# Substitutions in an antibody Fv against a ferredoxin

The Fv covered a surface of an Enterococcaceae ferredoxin formed by two helices, neighbouring cysteine-bearing loops and a short strand. Its heavy chain (HC) reached the acidic and hydrophobic parts, while its light chain (LC) faced a basic patch.

Target: MKCEIIPDRCIACGLCQTIAPEIFDYTDDGLVLFVGEPEATHEFIPESQQDAVIQSAKRCPSHAILYQNS

Starting Fv: VH: EVQLVESGGALVQPGRSLRLSCAASGFTFSDYMMHWVRQAPGKGLEWVSGISLNGKAIGYADSVKGRFTISRDNAKNSLYLQVNSLRAEDTALYYCVKDSVLEDDDGDIDLAFDYWGQGTLVTVSS VL: DIVMTQFPLSLPVTPGEPASISCRSSQSLLDLDGNSLLDWYLQKPGQSPQLLIYLASNRLSGVPDRFSGSGSGTDFTLKISRVEAEDVGVYYCMQNHGFATFGQGTRLEIK

A model of the two together, with the target as the first chain:
């Protein structure tokens, strides 16, 4: 699974980190980032985290999280 | 055994400030978003503010933006609300609220407010 | 903000009869899979609110099956098939699509 984030769409709602805390964090301004790679906009998701990323993307009200199944 | 205990509510004059606190126990505080919800006497519920697990994502209702500041201290299992420039319309019972991830049979999720404290009363009167 | 509107605001009911409460949102509450991010709460007299229904139609564990939620997108209904004395209180719908907002509440009373 490949995940893309679009931080400019993020409304700082806190939901994606709540659902997938090992994958998502926020900048100091409340915009979504990838844990450990704050400059990245794309990441490959390990199998153990794929369901959490899918749920984060579904719940994001501004569609700041996108994913592609391989 | 989840417990949320609010404190710091008082009777104050308009323009004054208060610091509301919420002591949490019975769950891993740093794993959950926390919220403040208020209820004016005889009125409905109004969401005031919410804060993410590590405090980096914060939301405010328009009615309090610029006057209220939410914060948390995960080492102390505590949630705070600094309420500045208080107005008569801020008179309310202030609830500390925890969300939870709820799942249906299809694996779809919601975040809902499943644990509420007893509230702390803020009264703003001349 | 998403505005939530409830109808009616006051609902006197004879015990044993059905009750129906409507909730309308100013915007769609659908997620990408077509689930509606709408919850129902009951505040009994002198108590804090309690969750009844999540994702428009799912009863929380311990909620009696006489409570049912329905609707999708912008229009939602909470039904009580046979009202009991313990059901008295104020019912709130809440959207959780964006920052949470509540309806005005529906006060259910026994007449």
């Amino acid at each position: 699974m490949k995940c893309e984030i679009i931080p400019d769409r993020c409304i700082a709602c806190g939901l994606c980190q709540t659902i997938a805390p090992e994958i998502f964090d926020y900048t100091d301004d409340g915009l979504v980032l990838f844990v450990g790679e704050p400059e990245a906009t794309h990441e490959f998701i390990p199998e153990s985290q794929q369901d959490a990323v899918i749920q984060s993307a579904k719940r994001c009200p501004s569609h700041a999280i996108l994913y592609q199944n391989s | 055994e989840v417990q949320l205990v609010e404190s710091g509510g008082a009777l104050v004059q308009p323009g004054r400030s208060l610091r509301l606190s919420c002591a949490a126990s019975g769950f891993t505080f740093s794993d959950y978003m926390m919220h403040w919800v208020r209820q004016a006497p005889g009125k409905g519920l109004e969401w005031v503010s919410g804060i993410s697990l590590n405090g980096k994502a914060i939301g405010y209702a328009d009615s309090v933006k610029g006057r209220f500041t939410i914060s948390r201290d995960n080492a102390k299992n505590s949630l705070y609300l600094q309420v500045n420039s208080l107005r008569a319309e801020d008179t309310a019972l202030y609830y500390c609220v925890k969300d939870s991830v709820l799942e249906d049979d299809d694996g779809d999720i919601d975040l809902a407010f499943d644990y509420w404290g007893q509230g702390t009363l803020v009264t703003v009167s001349s | 903000d998403i505005v939530m509107t409830q109808f009616p605001l006051s609902l006197p009911v004879t015990p044993g009869e059905p009750a129906s409460i409507s909730c309308r949102s100013s915007q769609s509450l659908l997620d990408l899979d077509g689930n509606s991010l709408l919850d129902w709460y009951l505040q009994k007299p002198g108590q804090s609110p309690q969750l009844l229904i999540y994702l428009a139609s799912n009863r929380l564990s311990g909620v009696p099956d006489r409570f049912s939620g329905s609707g999708s997108g912008t229009d939602f209904t909470l039904k009580i098939s046979r009202v009991e004395a313990e059901d008295v209180g104020v019912y709130y719908c809440m959207q959780n699509h964006g920052f949470a907002t509540f309806g005005q509440g529906t006060r259910l009373e026994i007449k």

All structures and binding outcomes here were computed, and none was measured experimentally. Numbering is sequential along each chain. Binder residues carry HC or LC, unprefixed residues belong to the target, and the parent is the best design so far.

## Round 1: HC D108K and LC H97R

HC Asp108 grazed Gln55, and LC His97 lay against Pro61. With both substitutions, binding was predicted to be poorer. The variant could not be placed reliably, perhaps because it brought positive charge toward Lys58 and Arg59.

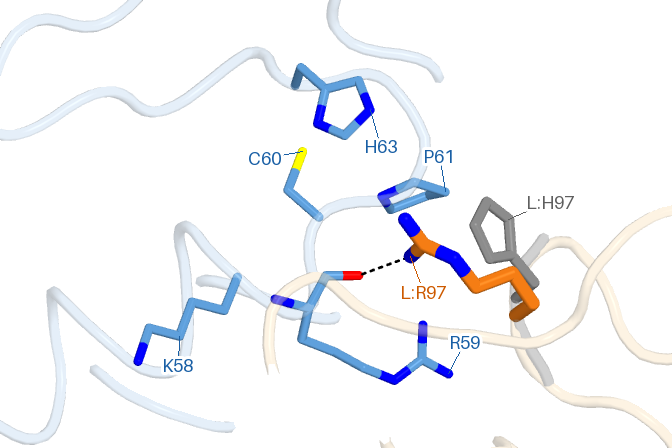
LC H97R near Arg59, Pro61 and His63, with the old side chain gray, the new one orange and target residues blue. In every panel, a dashed line is a polar contact in that particular model; some don't hold up in repeat predictions, and the text doesn't count them.

## Round 2: HC L111N

HC Leu111 rested on Leu15, Thr18 and Ile19. The L111N variant's predicted affinity decreased, and the parent stayed. Its placement was uncertain, but an amide probably suited this largely nonpolar patch poorly.

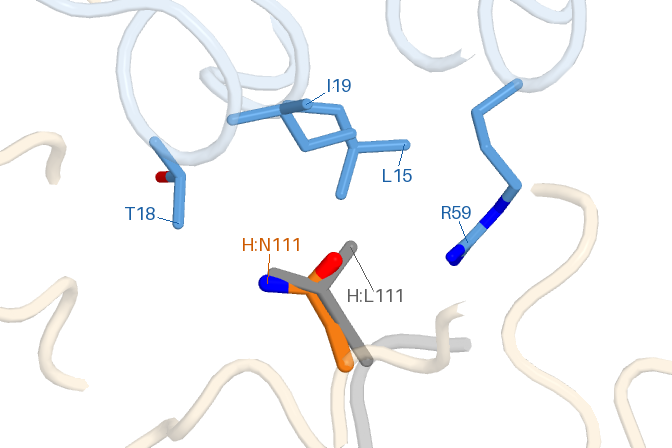
HC L111N near Leu15, Thr18 and Ile19.

## Round 3: LC D33G/L37I

LC Asp33 formed a salt bridge with Lys58, and LC Leu37 leaned on Arg59. Carrying D33G/L37I, the binder was expected to attach more firmly, and it became the parent.

LC Ile37 kept the Arg59 contact. The salt bridge went, but hydrogen bonds appeared from HC Asp108 to Gln55, LC Leu32 to Lys58 and LC His97 to Arg59. Glycine may have let the loop settle, although the two substitutions were not separated.

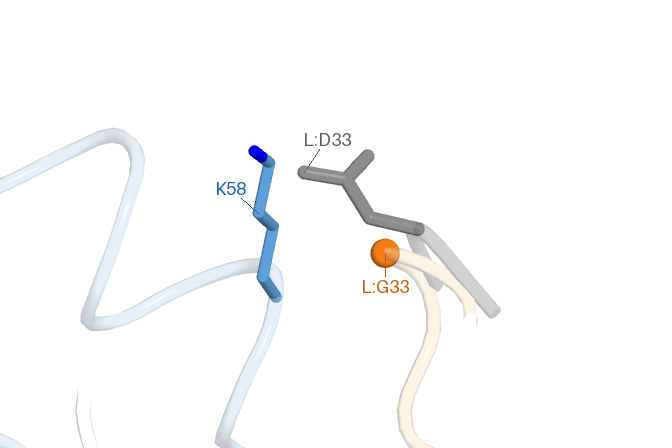
LC D33G beside Lys58.

## Round 4: HC L53I

HC Leu53 touched Gln17 and Thr18. With L53I, modelled binding was comparable, so the parent stayed. The isomer retained only Gln17, suggesting some tolerance for side-chain shape here.

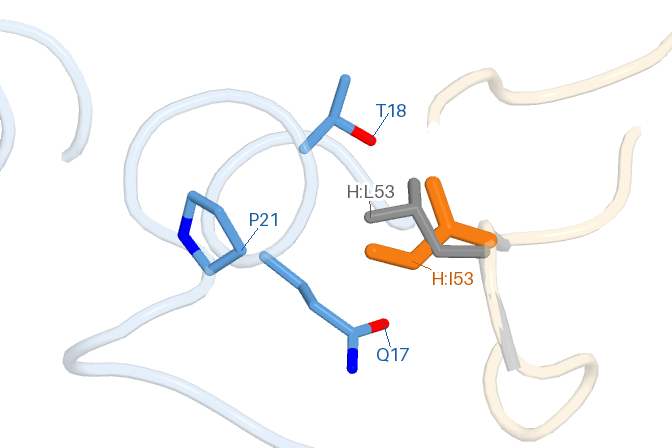
HC L53I near Gln17 and Thr18.

## Round 5: HC D108H/L111R and LC G33S

HC Asp108 bonded to Gln55 and Lys58, HC Leu111 covered the hydrophobic patch, and LC Gly33 skimmed Lys58. Predicted affinity fell sharply, and no dependable pose emerged. Losing a salt bridge and pushing arginine against Leu15 and Ile19 were both plausible causes.

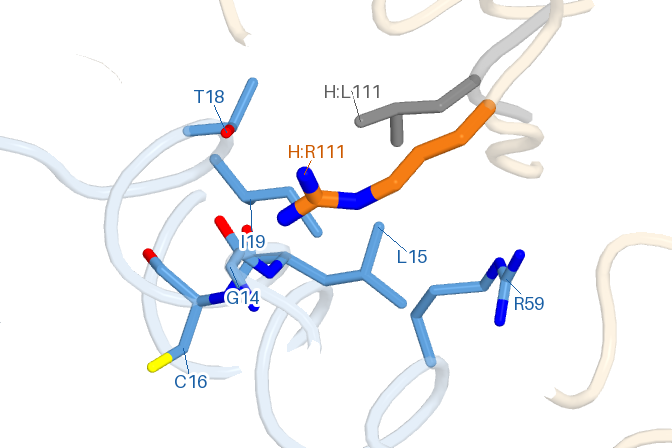
HC L111R, laid onto the parent's pose, near Leu15, Thr18 and Ile19.

## Round 6: HC I109L and LC L37-position I37W

HC Ile109 contacted Ile19 and Gln55, and LC Ile37 contacted Arg59. Carrying both substitutions, the binder was predicted to hold less firmly.

HC Leu109 gained a backbone bond to Gln55 but left Ile19. LC Trp37 stayed on Arg59, which gained a salt bridge to HC Asp110. However, LC Leu32 lost Lys58 and LC His97 lost its bond to Arg59, so the bulkier ring may have displaced the light-chain loops.

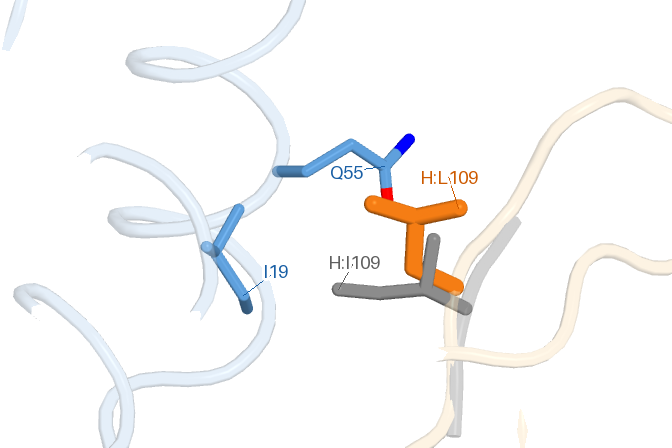
HC I109L near Ile19 and Gln55.

## Round 7: HC L53I/V101L and LC L32W

HC Leu53 touched Gln17 and Thr18, and HC Val101 just reached Thr18. LC Leu32 lay against Lys58 and His63, with a backbone bond to Lys58. With all three substitutions, predicted binding was far better, giving a new parent.

HC Ile53 kept both contacts, HC Leu101 reached Ile19, and HC Ile109 gained a backbone bond to Gln55. LC Trp32 preserved the leucine's contacts and added a hydrogen bond to the Cys60 backbone, as an indole NH can. Since L53I alone had been neutral, the other two were the likelier contributors.

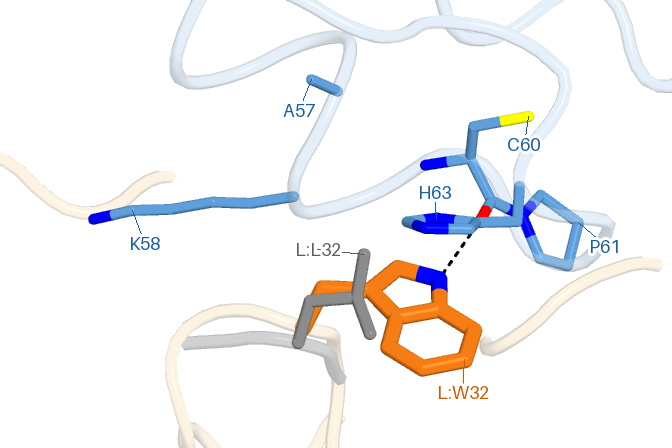
LC L32W near Lys58, Cys60 and His63.

## Round 8: LC D31G

LC Asp31 sat against Lys58 and Arg59. The D31G variant's computed affinity decreased. Glycine only brushed Lys58, and HC Leu101 lost Ile19. An acidic side chain probably complemented this basic pair.

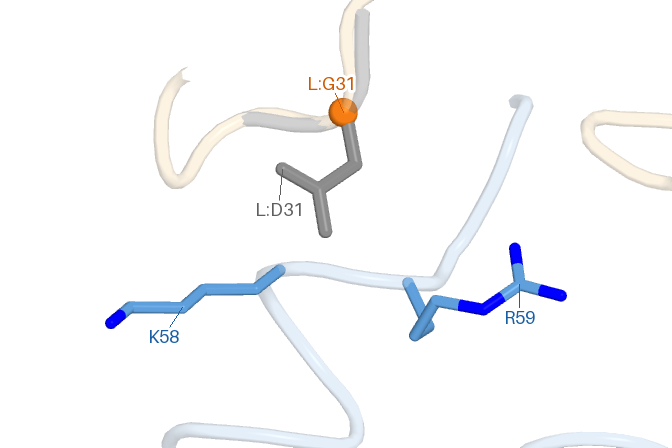
LC D31G beside Lys58 and Arg59.

## Round 9: LC W32S

LC Trp32 engaged Lys58, Cys60 and His63. Carrying W32S, the binder was expected to attach less firmly. HC Leu101 picked up Thr18, but serine kept only the backbone bond to Lys58, suggesting that the ring itself mattered.

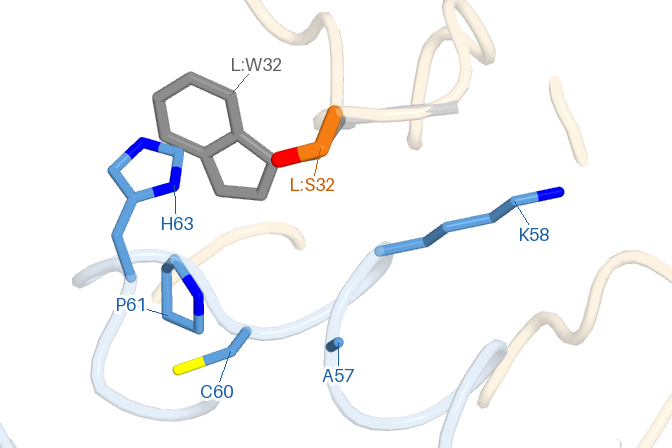
LC W32S near Lys58, Cys60 and His63.

## Round 10: LC G33P/G98S

LC Gly33 and LC Gly98 lightly touched Lys58 and Pro61, respectively. With G33P/G98S, modelled binding was far poorer.

Proline met Lys58, serine grazed Ile11 and Pro61, and HC Asn54 gained a bond to Gln17. Yet LC Asp31 lost Lys58, and LC Trp32 lost Cys60 and His63. Proline's constrained backbone may have distorted that loop.

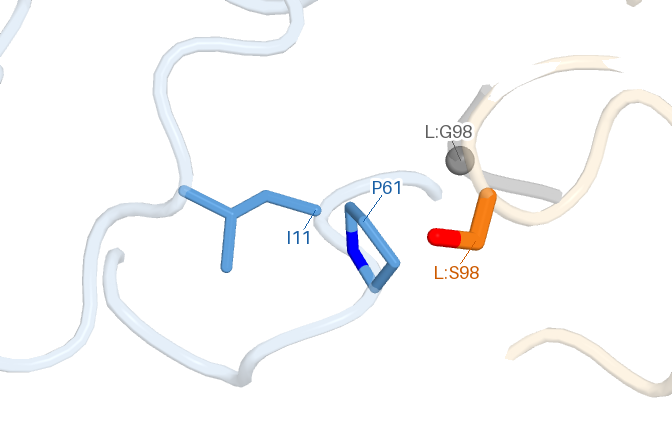
LC G98S near Ile11 and Pro61.

## Round 11: LC G33D

This substitution restored the original aspartate where LC Gly33 skimmed Lys58. Predicted affinity dropped steeply. The salt bridge returned, but LC Asp31 lost Lys58 and LC Trp32 lost its Cys60 bond. The ion pair apparently cost more in neighbouring contacts than it supplied.

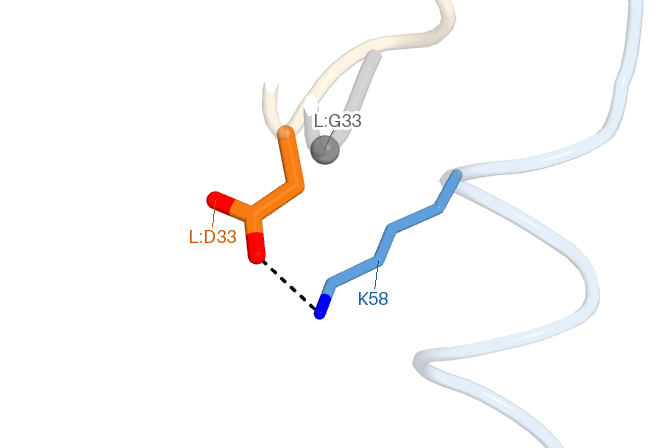
LC G33D beside Lys58.

## Round 12: HC A57L/L111I and LC G33W

HC Ala57 nestled against Ala12 and Tyr26, HC Leu111 covered the hydrophobic patch, and LC Gly33 bordered Lys58. Carrying these substitutions, the binder was predicted to attach far less firmly. Its position was unresolved, and crowding from either enlarged side chain could have been responsible.

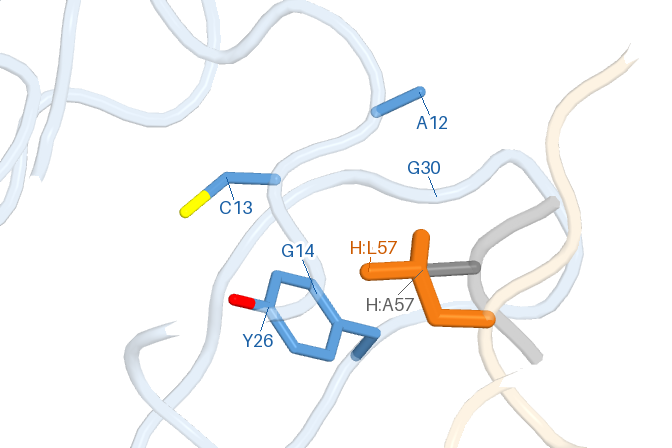
HC A57L near Ala12, Gly14 and Tyr26.

## Round 13: HC L111T

HC Leu111 still touched Leu15, Thr18 and Ile19. With L111T, predicted binding was better, and the variant became the parent.

Threonine kept only Leu15, HC Leu101 moved from Ile19 to Thr18, and LC Asn96 lost its backbone bond to Arg59. These contacts did not explain the gain. Unlike asparagine, threonine offers a methyl group, which may have preserved enough nonpolar contact in less space.

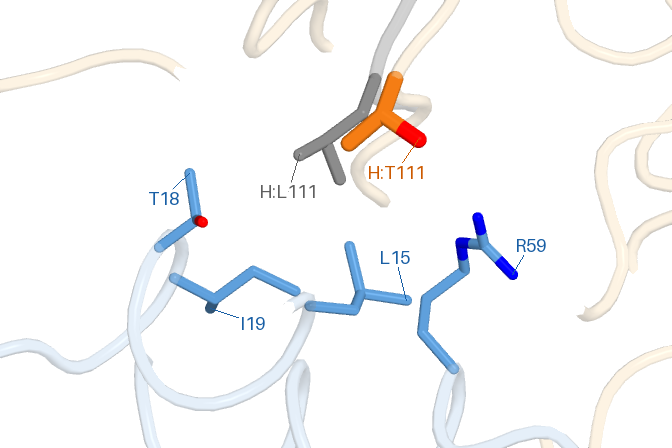
HC L111T near Leu15, Thr18 and Ile19.

## Round 14: LC G33W

LC Gly33 had only a marginal contact with Lys58. The G33W variant's computed affinity decreased greatly, and it could not be placed with confidence. As with aspartate, the loop seemed to need glycine's small size or backbone freedom.

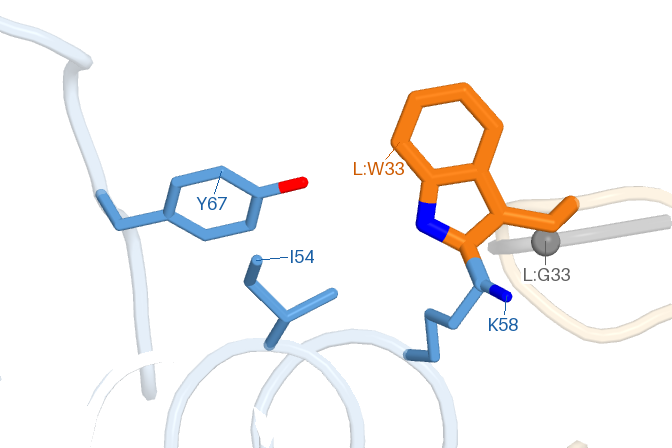
LC G33W near Ile54, Lys58 and Tyr67.

## Round 15: HC A57S

HC Ala57 fitted against Ala12 and Tyr26. Carrying A57S, the binder was expected to hold far less firmly. Serine contacted Tyr26 and Gly30 and hydrogen-bonded to the backbones of Ala12, Gly14 and Gly30. The contacts gave no reason for the loss, though burying a hydroxyl may have cost more than its bonds repaid.

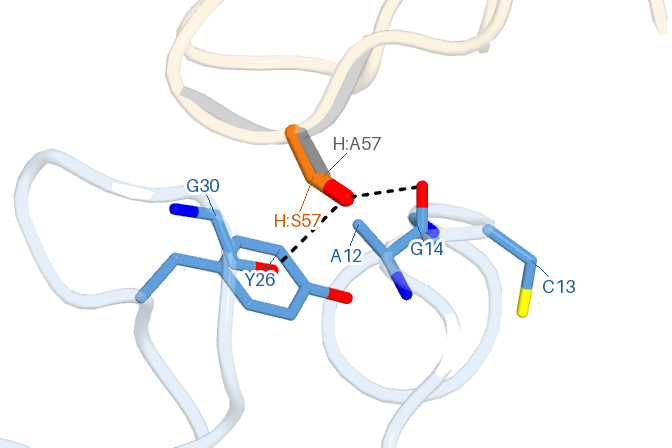
HC A57S near Ala12, Gly14, Tyr26 and Gly30.

## Round 16: LC F99Y

LC Phe99 lay across Ile11, Ala12 and Cys13. With F99Y, modelled binding was poorer. Tyrosine bonded to the Ile11 backbone but kept nonpolar contact only with Cys13, so the hydroxyl probably shifted the ring off the loop.

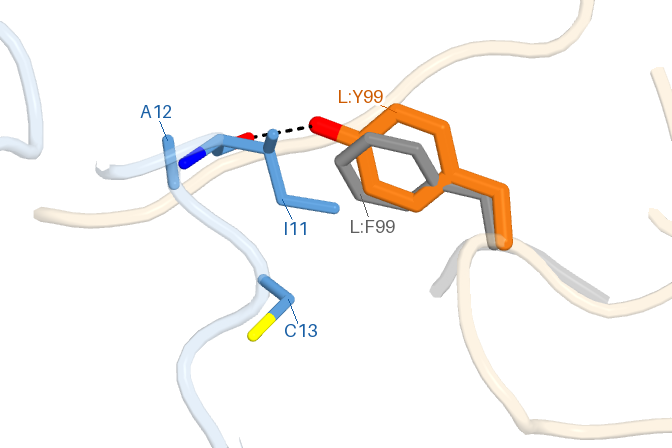
LC F99Y near Ile11, Ala12 and Cys13.

## Round 17: HC A57R/D110Y and LC G98S

HC Ala57 touched Ala12 and Tyr26, HC Asp110 grazed Arg59, and LC Gly98 skimmed Ile11 and Pro61. Predicted affinity decreased greatly.

Arginine extended to Gly14 and Gly30, tyrosine still scarcely met Arg59, and serine made no lasting contact. HC Met33 lost Thr18, LC Asp31 lost Arg59, and LC Phe99 lost Ile11. Arginine may have wedged the interface apart, but it was not tested alone.

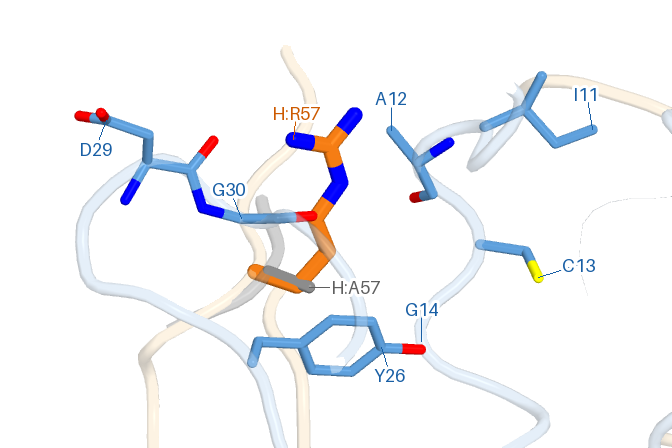
HC A57R near Ala12, Gly14, Tyr26 and Gly30.

## The final design

The best design came from round 13 and carried HC L53I/V101L/L111T and LC L32W/D33G/L37I. It was predicted to bind far better than the starting Fv, with a confidently modelled interface.

Final Fv: VH: EVQLVESGGALVQPGRSLRLSCAASGFTFSDYMMHWVRQAPGKGLEWVSGISINGKAIGYADSVKGRFTISRDNAKNSLYLQVNSLRAEDTALYYCVKDSLLEDDDGDIDTAFDYWGQGTLVTVSS VL: DIVMTQFPLSLPVTPGEPASISCRSSQSLLDWGGNSILDWYLQKPGQSPQLLIYLASNRLSGVPDRFSGSGSGTDFTLKISRVEAEDVGVYYCMQNHGFATFGQGTRLEIK

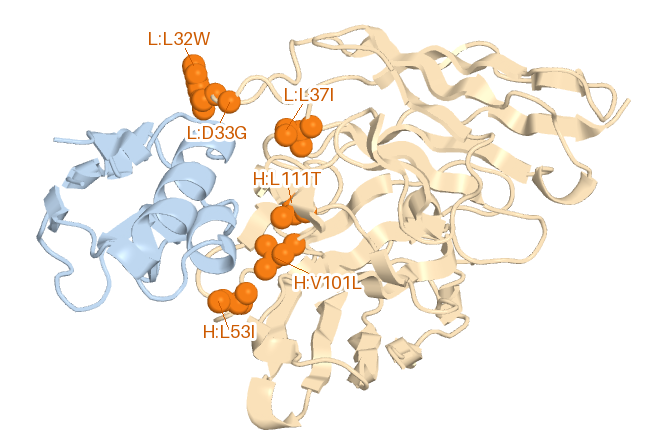
The final complex, with the target pale blue, the binder pale orange and side chains that differ from the start as orange spheres.

## What this target wants

Around Lys58, Arg59 and His63, the predictions favored tryptophan at LC 32, flanked by aspartate at LC 31 and glycine at LC 33. HC Asp108 paired with Lys58, and LC Ile37 lay against Arg59.

On the Leu15–Ile19 helix, they favored mostly aliphatic contacts from HC Met33, HC Ile53, HC Leu101 and HC Ile109, with compact threonine at HC 111. Near Ala12, they preferred nonpolar HC Ala57 and LC Phe99. HC Asn54 and HC Lys56 bonded to Asp25, but were never varied.

The predictions argued against a side chain at LC 33, a hydroxyl at HC 57 or LC 99, and asparagine at HC 111. Added positive charge and extra bulk at HC 57 also fared badly, though only in combinations. A new hydrogen bond or salt bridge was no assurance of better predicted binding, especially when neighbouring contacts were lost.